The target is a cyclic nucleotide-binding domain-containing protein from Myxococcota. Its binding site combines helices near the N-terminus with neighboring strands and loops.

Target sequence: MISTVERVLFLKGVDFFTEIPSELLVSVARLAVEERFDTGAVVLREGDEGDCLYLVVEGRVAVVFEGREVAHLGPKECIGEMSLLDAEPRSATVVASDPTLCLRVDREPFHDLLAEHPELARGLISVLSRRLRTMLRDQRQTLV

Starting minibinder, 79 residues: DEALEVLEALFEFDEVMDSDESEEAKREVKEELDELVRAMLARRRARGSDEAEEAERRFREALRRLRDRLREQLERLRQ

Predicted structure:
């Protein structure tokens, strides 16, 4: 079992949470739930409601789109993090390719934290803004 | 508790870094944090009592290294 302190240390190393103050990560760590997936288990199904994200602690998952594996994710990587923000249906299916341990963060408790701590929202906006700039830079490089 | 001490030192480090940026200090702390996370995950993989004892020892050493790095950086920035 992963202690709250160990969860915070782990979260500090995850890109999605890089702009979040460490004391607020304690709150995120407390609301997280450990979830285990056997090899072959479906973590997310395309078309389902986006009501949580998963952080891979151990193991590996495959992202499947239109019957093909399009990506593999391992420790410190997020699955479905946009669901914390917009609740869009899952855009792809994710399957455990190894025995996998995740931390699940549910959307509704996370939104309660956002309501109490506006600085958490500012941190997330900063991360998303950086991701958008990186995407736009890559597109310009491709066009040039 | 050593893990709690490290977490408290990280809180203090974050406050200082937010007011005065030092990219080198942030990079050095991140390197030690990444090592600590690896040791933490290795502890979970350990099989058998001997392997678990060695993994616990290595995890505790990684905790101490990060603690010492944080203290070093905080002292440098206060000068």
């Amino acid at each position: 079992m992963i202690s709250t302190v160990e969860r915070v240390l782990f979260l500090k190393g995850v890109d999605f949470f890089t702009e979040i103050p460490s004391e607020l990560l304690v709150s995120v760590a407390r609301l997280a739930v450990e979830e285990r997936f056997d090899t072959g288990a479906v973590v997310l199904r395309e078309g389902d409601e986006g009501d949580c994200l998963y952080l891979v602690v151990e193991g590996r998952v495959a992202v499947v789109f239109e019957g093909r594996e399009v990506a593999h994710l391992g420790p410190k990587e997020c699955i479905g993090e946009m669901s914390l923000l917009d609740a869009e249906p899952r855009s792809a299916t994710v399957v455990a390719s190894d025995p996998t341990l995740c931390l699940r963060v549910d959307r509704e408790p996370f939104h309660d934290l956002l309501a109490e701590h506006p600085e958490l929202a500012r941190g997330l906006i900063s991360v998303l803004s950086r991701r958008l700039r990186t995407m736009l830079r890559d597109q310009r490089q491709t066009l040039v | 508790d050593e893990a709690l001490e490290v977490l408290e030192a990280l809180f203090e480090f974050d406050e200082v870094m937010d007011s005065d940026e030092s990219e080198e200090a942030k990079r050095e702390v991140k390197e030690e944090l990444d090592e600590l996370v690896r040791a933490m995950l290795a502890r979970r993989r350990a099989r058998g009592s001997d392997e678990a004892e060695e993994a616990e020892r290595r995890f505790r050493e990684a905790l101490r290294r990060l603690r010492d790095r944080l203290r070093e950086q905080l002292e440098r920035l206060r000068q």

The site includes target V5, V8, L9, F10 and V57, together with the charged or polar E6, K12, S22, E23, E58 and K76. The binder meets it with helices 1 and 2. All structures and binding effects described here are computed, and none is measured. Each variant is made from, and compared with, the best design so far, called the current lead.

## Variant 1: R44D

Binder R44, in helix 2, rests against target I2 and forms a salt bridge with target E58, although it lies near the like-charged target R36. What R44D does to predicted binding is weaken it greatly. No reliable bound arrangement emerges. Aspartate probably replaces attraction to E58 with repulsion and is too short to cover I2. The starting design remains the current lead.

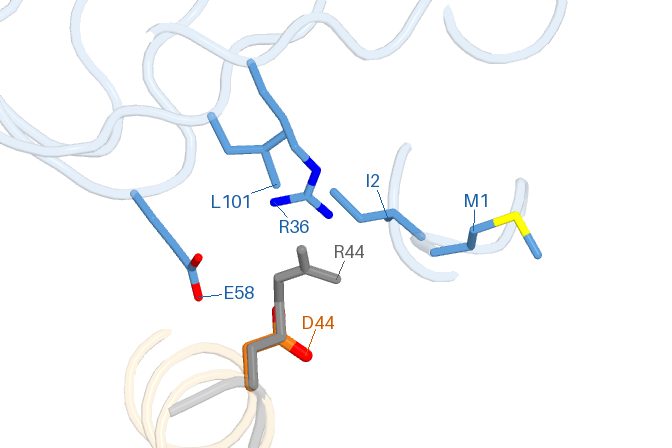
R44D is overlaid on the earlier design's pose, with the old side chain gray, the new one orange, and target residues including I2, R36 and E58 blue. Only one of the repeated predictions is pictured each time, with dashes for its possible hydrogen bonds; the text counts only contacts that most of the models share.

## Variant 2: A3P

The binder is altered by A3P in helix 1, where alanine only grazes target V5. Its predicted grip stays about as it was. Proline makes the same marginal contact, and is probably tolerated because the first turn of a helix does not need the backbone amide hydrogen that proline lacks. The swap is not kept.

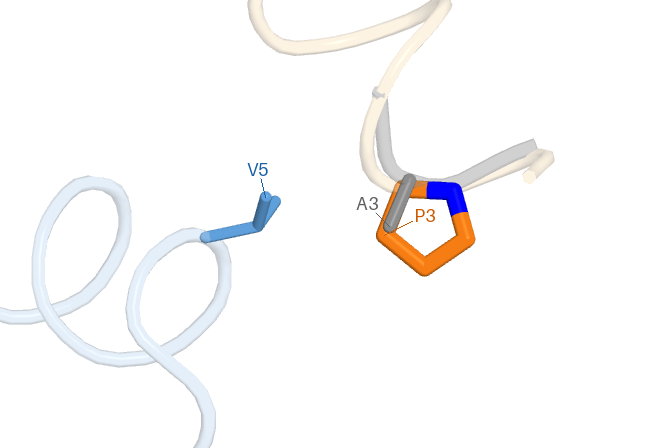
A3P is shown beside target V5.

## Variant 3: D14K

Binder D14, in helix 1, forms a salt bridge with target K12 and a hydrogen bond with target S22. In terms of predicted binding, D14K is a large step backward from the current lead and is dropped. The variant cannot be placed on the target with confidence. Lysine would face a like charge at K12 and cannot accept a hydrogen bond from S22, which likely explains the loss.

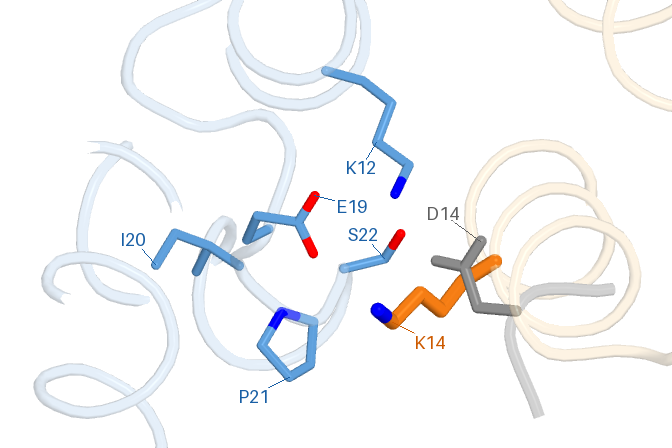
D14K is overlaid on the earlier design's pose near target K12, P21 and S22.

## Variant 4: R38D

Binder R38, in helix 2, has no persistent contact with the target. Computationally, the binder carrying R38D binds more favorably than the current lead. D38 forms a salt bridge with target K76, replacing the one from binder D34, and binder K30 no longer sits close to that lysine. Binder M40 and L41 also gain packing against target F10, as does binder F11 against target V26. A better charge match around K76 may let the helix settle more closely. R38D is carried forward.

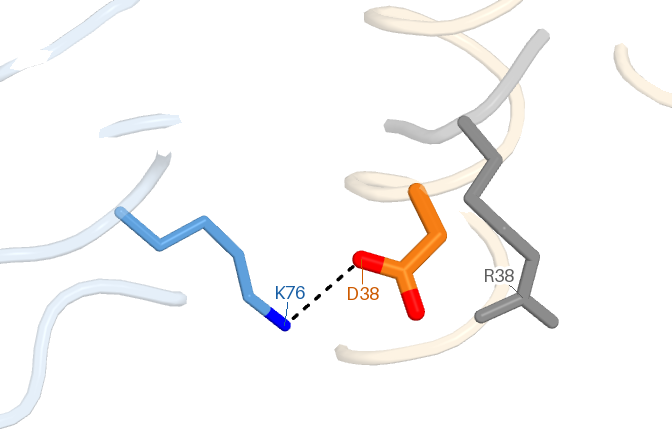
R38D is shown with target K76.

## Variant 5: A3P

A3P is now made alongside R38D, with binder A3 still at the fringe of target V5. Binding is predicted to be on par with the current lead. Proline brushes V5 as alanine does. Packing is lost between binder F11 and target V26 and between binder L41 and target K76, apparently at little cost. The swap is set aside.

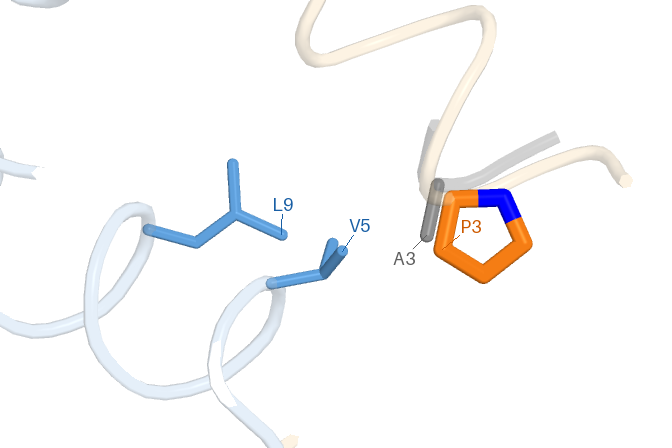
A3P is shown with target V5 and L9.

## Variant 6: R44D

In the current lead, binder R44 lies against target I2 and E58 and pairs with the charge of E58. The modelled effect of R44D is again to weaken binding sharply, and arginine stays. The complex has no dependable geometry. Any relief of repulsion from target R36 seems to matter much less than the lost packing and salt bridge.

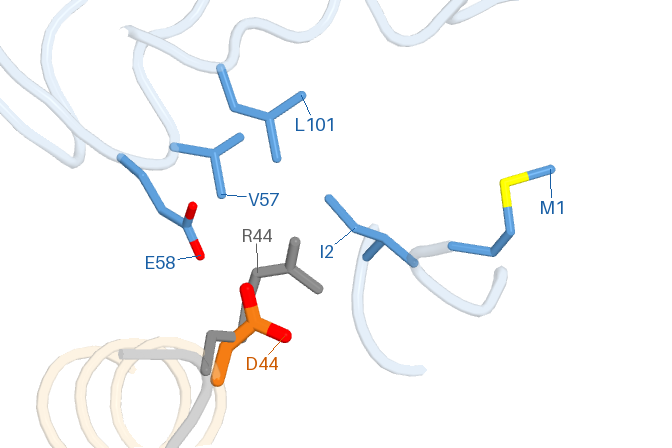
R44D is overlaid on the earlier design's pose near target I2, V57 and E58.

## Variant 7: M40R

The swap M40R alters binder helix 2, where methionine sits against target E6 and F10. The predicted grip is much loosened, and the swap is discarded. No trustworthy pose is found. Although arginine could in principle pair with E6, its charged tip is probably costly to bury beside the ring of F10.

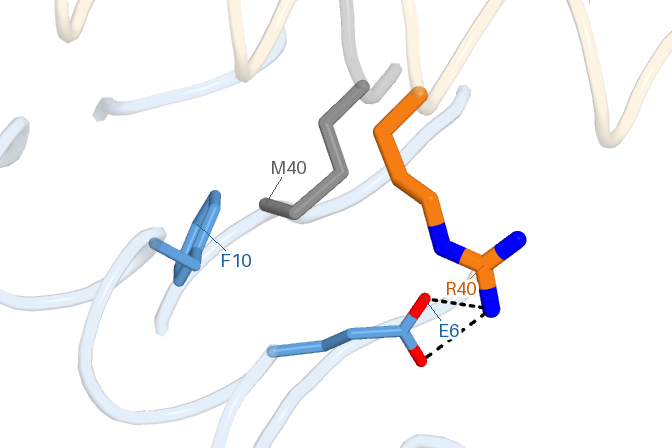
M40R is shown with target E6 and F10.

## Variant 8: L4E

Binder L4, in helix 1, makes only glancing contact with target V5. For predicted binding, L4E is neither a gain nor a loss relative to the current lead. Glutamate also just reaches V5, while binder L41 loses its packing against target K76. Neither side chain at position 4 appears to contribute much in this setting, and the current lead is unchanged.

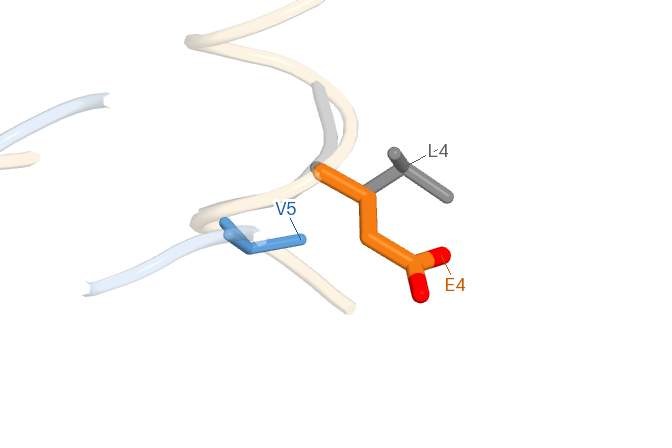
L4E is shown beside target V5.

## Variant 9: L41W

Binder L41, in helix 2, nestles among target F10, V57 and K76. The binder carrying L41W is computed to bind far less favorably than the current lead. Its position on the target is uncertain. Tryptophan preserves hydrophobic character, so the likely difficulty is shape: a broad, rigid indole may not fit the space that leucine fills. Leucine is retained.

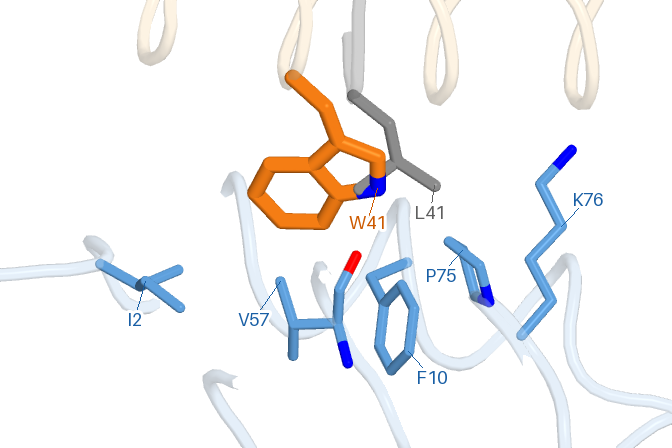
L41W is shown among target F10, V57, P75 and K76.

## Variant 10: V37F

Binder V37, in helix 2, contacts target F10 and K76. With V37F, the binder is expected to be much looser than the current lead. Phenylalanine keeps those neighbors and adds target P75. Salt bridges appear from binder K26 to target E19 and from binder D34 to target K76. However, binder M40 and L41 both lose target F10, and L41 trades target V57 for E58. The larger ring probably displaces hydrophobic packing that the new salt bridges cannot replace. The swap is dropped.

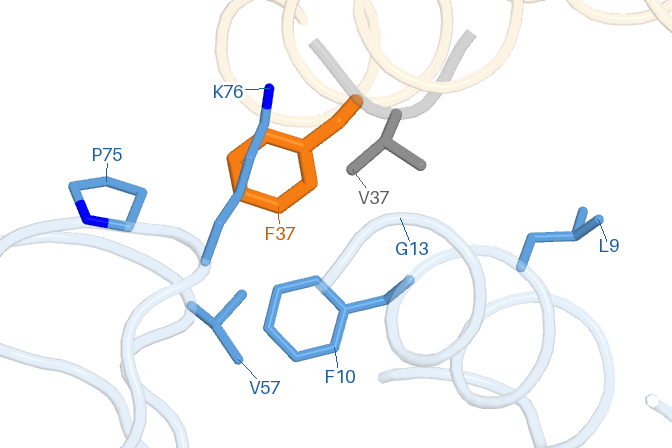
V37F is shown with target F10, V57, P75 and K76.

## Variant 11: L41N

L41N puts a polar side chain of similar size where binder leucine meets target F10, V57 and K76. What this does to modelled binding is weaken it severely, so L41 stays. No well-defined complex results. Burying an amide against these largely nonpolar surfaces is probably unfavorable. Together with L41W, this suggests that the position needs both hydrophobicity and moderate size.

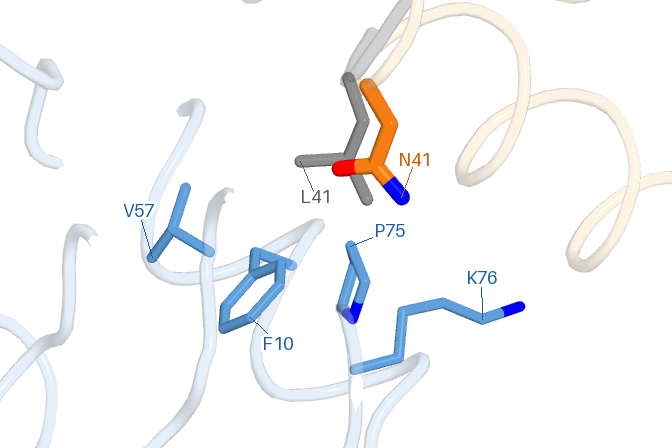
L41N is overlaid on the earlier design's pose near target F10, V57, P75 and K76.

## Variant 12: K30S

The binder is altered by K30S in helix 2, where lysine lightly touches target K12, G13 and T18. Its predicted hold on the target is loosened. Serine makes no lasting contact. Such faint contacts explain little, though serine's lower helix propensity may contribute. The swap is not carried forward.

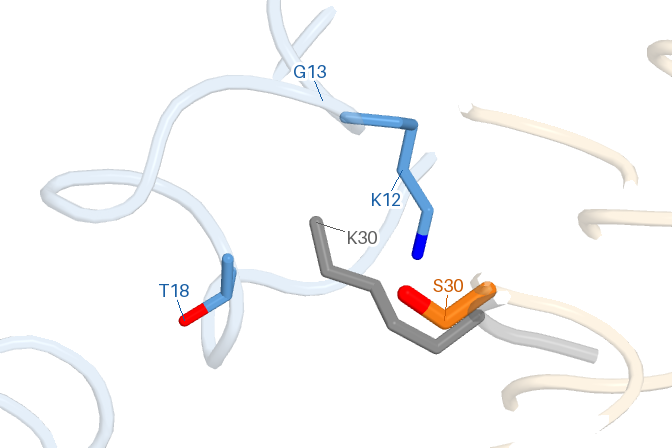
K30S is shown with target K12, G13 and T18.

## Variant 13: M40W

Binder M40 lies against target E6 and F10. In terms of predicted binding, M40W is an improvement over the current lead. Tryptophan keeps these contacts, extends to target I2 and V57, and forms a hydrogen bond with E6. Binder L41 also gains contact with target P75. The indole seems to suit this patch because it covers nonpolar surface and offers a hydrogen-bond donor without the charge that arginine brings. M40W joins R38D in the current lead.

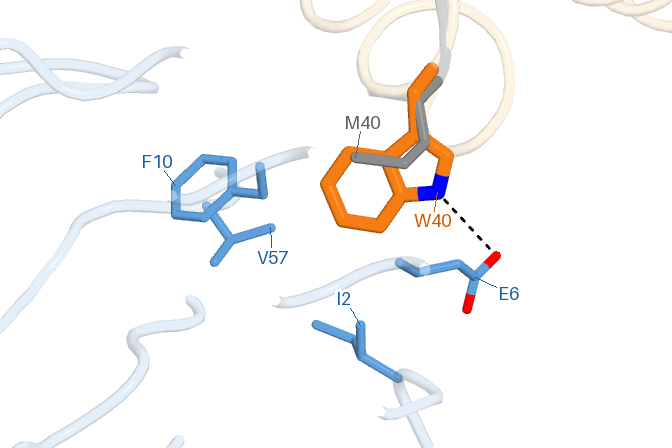
M40W is shown among target I2, E6, F10 and V57.

## Variant 14: L33D

Binder L33, in helix 2, leans on target K12. Computationally, the binder carrying L33D binds less favorably than the current lead. Aspartate stays against K12 and even forms a salt bridge with it. That pairing may not repay the cost of removing water from the carboxylate and losing leucine's nonpolar bulk, particularly as binder D14 already partners K12. Leucine is kept.

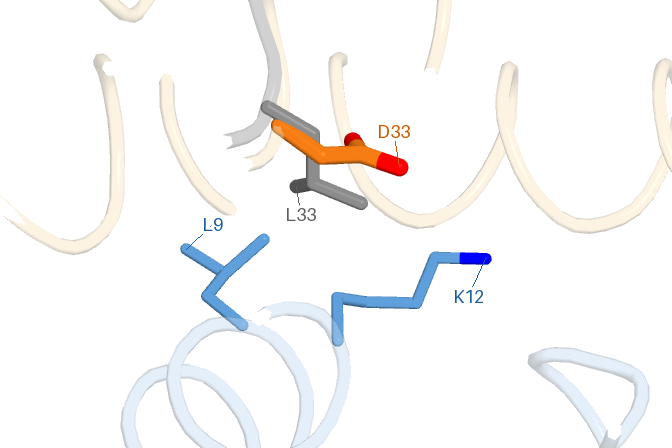
L33D is shown with target L9 and K12.

## Variant 15: L4V

L4V shortens binder L4, which skims target V5. The variant is predicted to bind about as tightly as the current lead. Valine touches V5 just as lightly, suggesting that the size of a nonpolar side chain matters little here. The swap is not adopted.

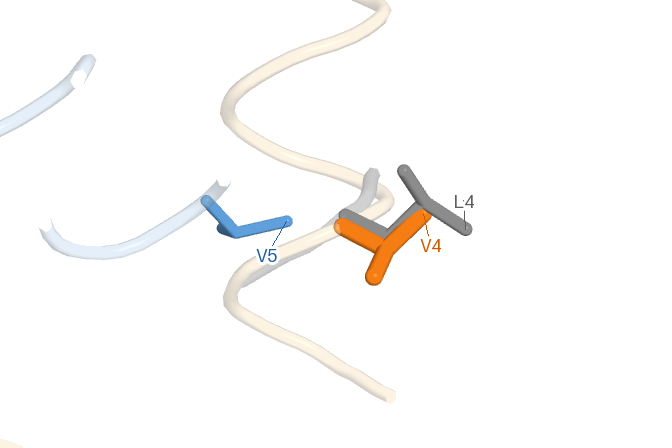
L4V is shown beside target V5.

## Variant 16: L4E

L4E is now made with both R38D and M40W present, and binder L4 again has only slight contact with target V5. The predicted effect is to strengthen binding greatly. E4 itself has no stable target contact, but the packing of helix 1 changes. Binder V6 now meets target V5 and L9, and binder L10 takes over target V8 from binder L7. Binder F11 loses target V26, and binder L41 loses target P75.

Glutamate's preference for solvent may encourage helix 1 to reseat. Because the same swap makes no clear difference in variant 8, the benefit appears to depend on W40, although the contacts do not show how. L4E is carried forward.

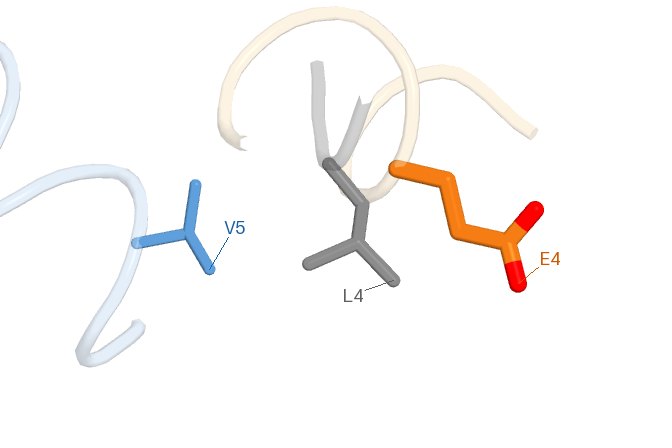
L4E is shown with target V5.

## Variant 17: E28G

The swap E28G alters binder helix 2 at a glutamate with no sustained target contact. The modelled grip is loosened, and E28 stays. Glycine does not engage the target either, so contacts do not explain the result. Its flexibility may destabilize the helix that carries much of the interface.

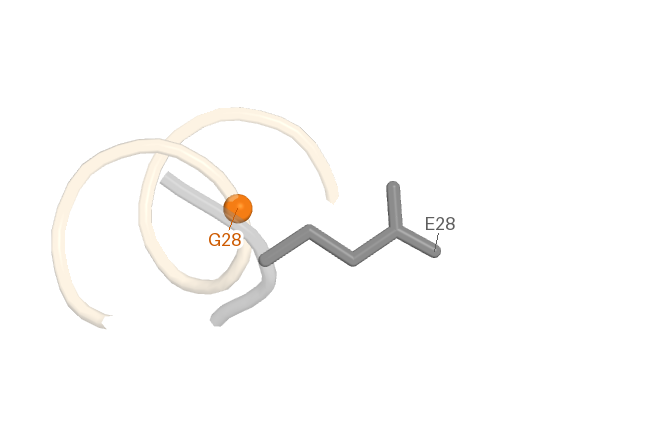
E28G is shown with no target residue close enough to be drawn.

## Variant 18: E53R

Binder E53, in helix 3, makes no regular contact with the target. In predicted binding, E53R is neither a gain nor a loss relative to the current lead. Arginine likewise finds no target partner, and since both residues suit helices, the charge reversal probably disturbs little. The swap is not kept.

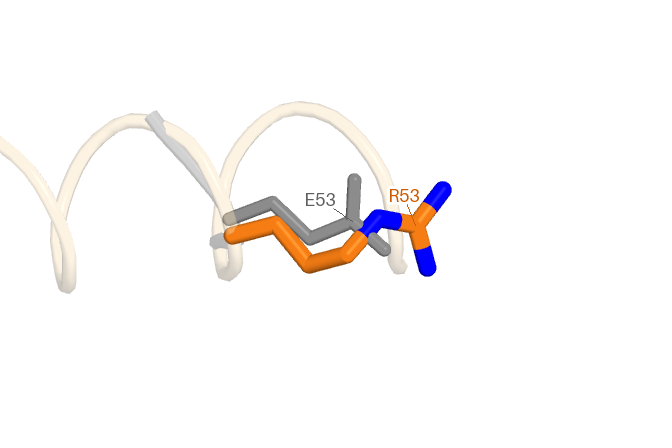
E53R is shown without target residues, as none lies near enough.

## The final design and what the target favors

The best design is variant 16, which carries L4E+R38D+M40W. It is predicted to bind far better than the starting design, and its interface is modelled with confidence.

Final sequence: DEAEEVLEALFEFDEVMDSDESEEAKREVKEELDELVDAWLARRRARGSDEAEEAERRFREALRRLRDRLREQLERLRQ

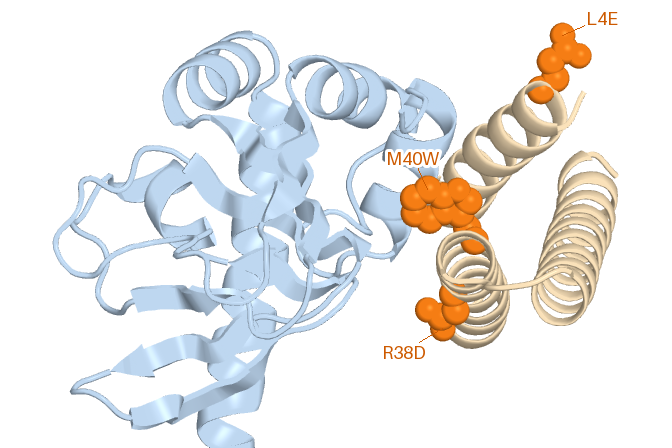
The whole final complex is shown with the target pale blue, the binder pale orange, and the side chains changed by L4E+R38D+M40W as orange spheres.

The predictions favor a closely fitted hydrophobic face on binder helix 2, covering target I2, L9, F10 and V57. Binder position 40 suits tryptophan, which packs broadly and hydrogen-bonds to target E6. Its neighbors favor smaller aliphatic side chains, valine at 37 and leucine at 41, with binder L33 and L36 continuing the face over target K12 and L9. On helix 1, binder V6 and L10 cover target V5, V8 and L9, while binder F11 rests on target S22 and E23 and binder F13 on target K12. Glutamate at binder position 4 appears to help indirectly, and does so only in the design containing W40.

Around this core, the predictions favor complementary charges: binder D14 for target K12 and S22, binder D38 for target K76, and binder R44 for target E58. They disfavor reversing the charge at binder position 14 or 44, placing charged or polar residues at 33, 40 or 41, and crowding 37 or 41 with an aromatic ring, even when new salt bridges result. Serine at 30 and glycine at 28 also lower predicted binding, which suggests keeping helix-favoring residues along helix 2, including where it has little contact with the target.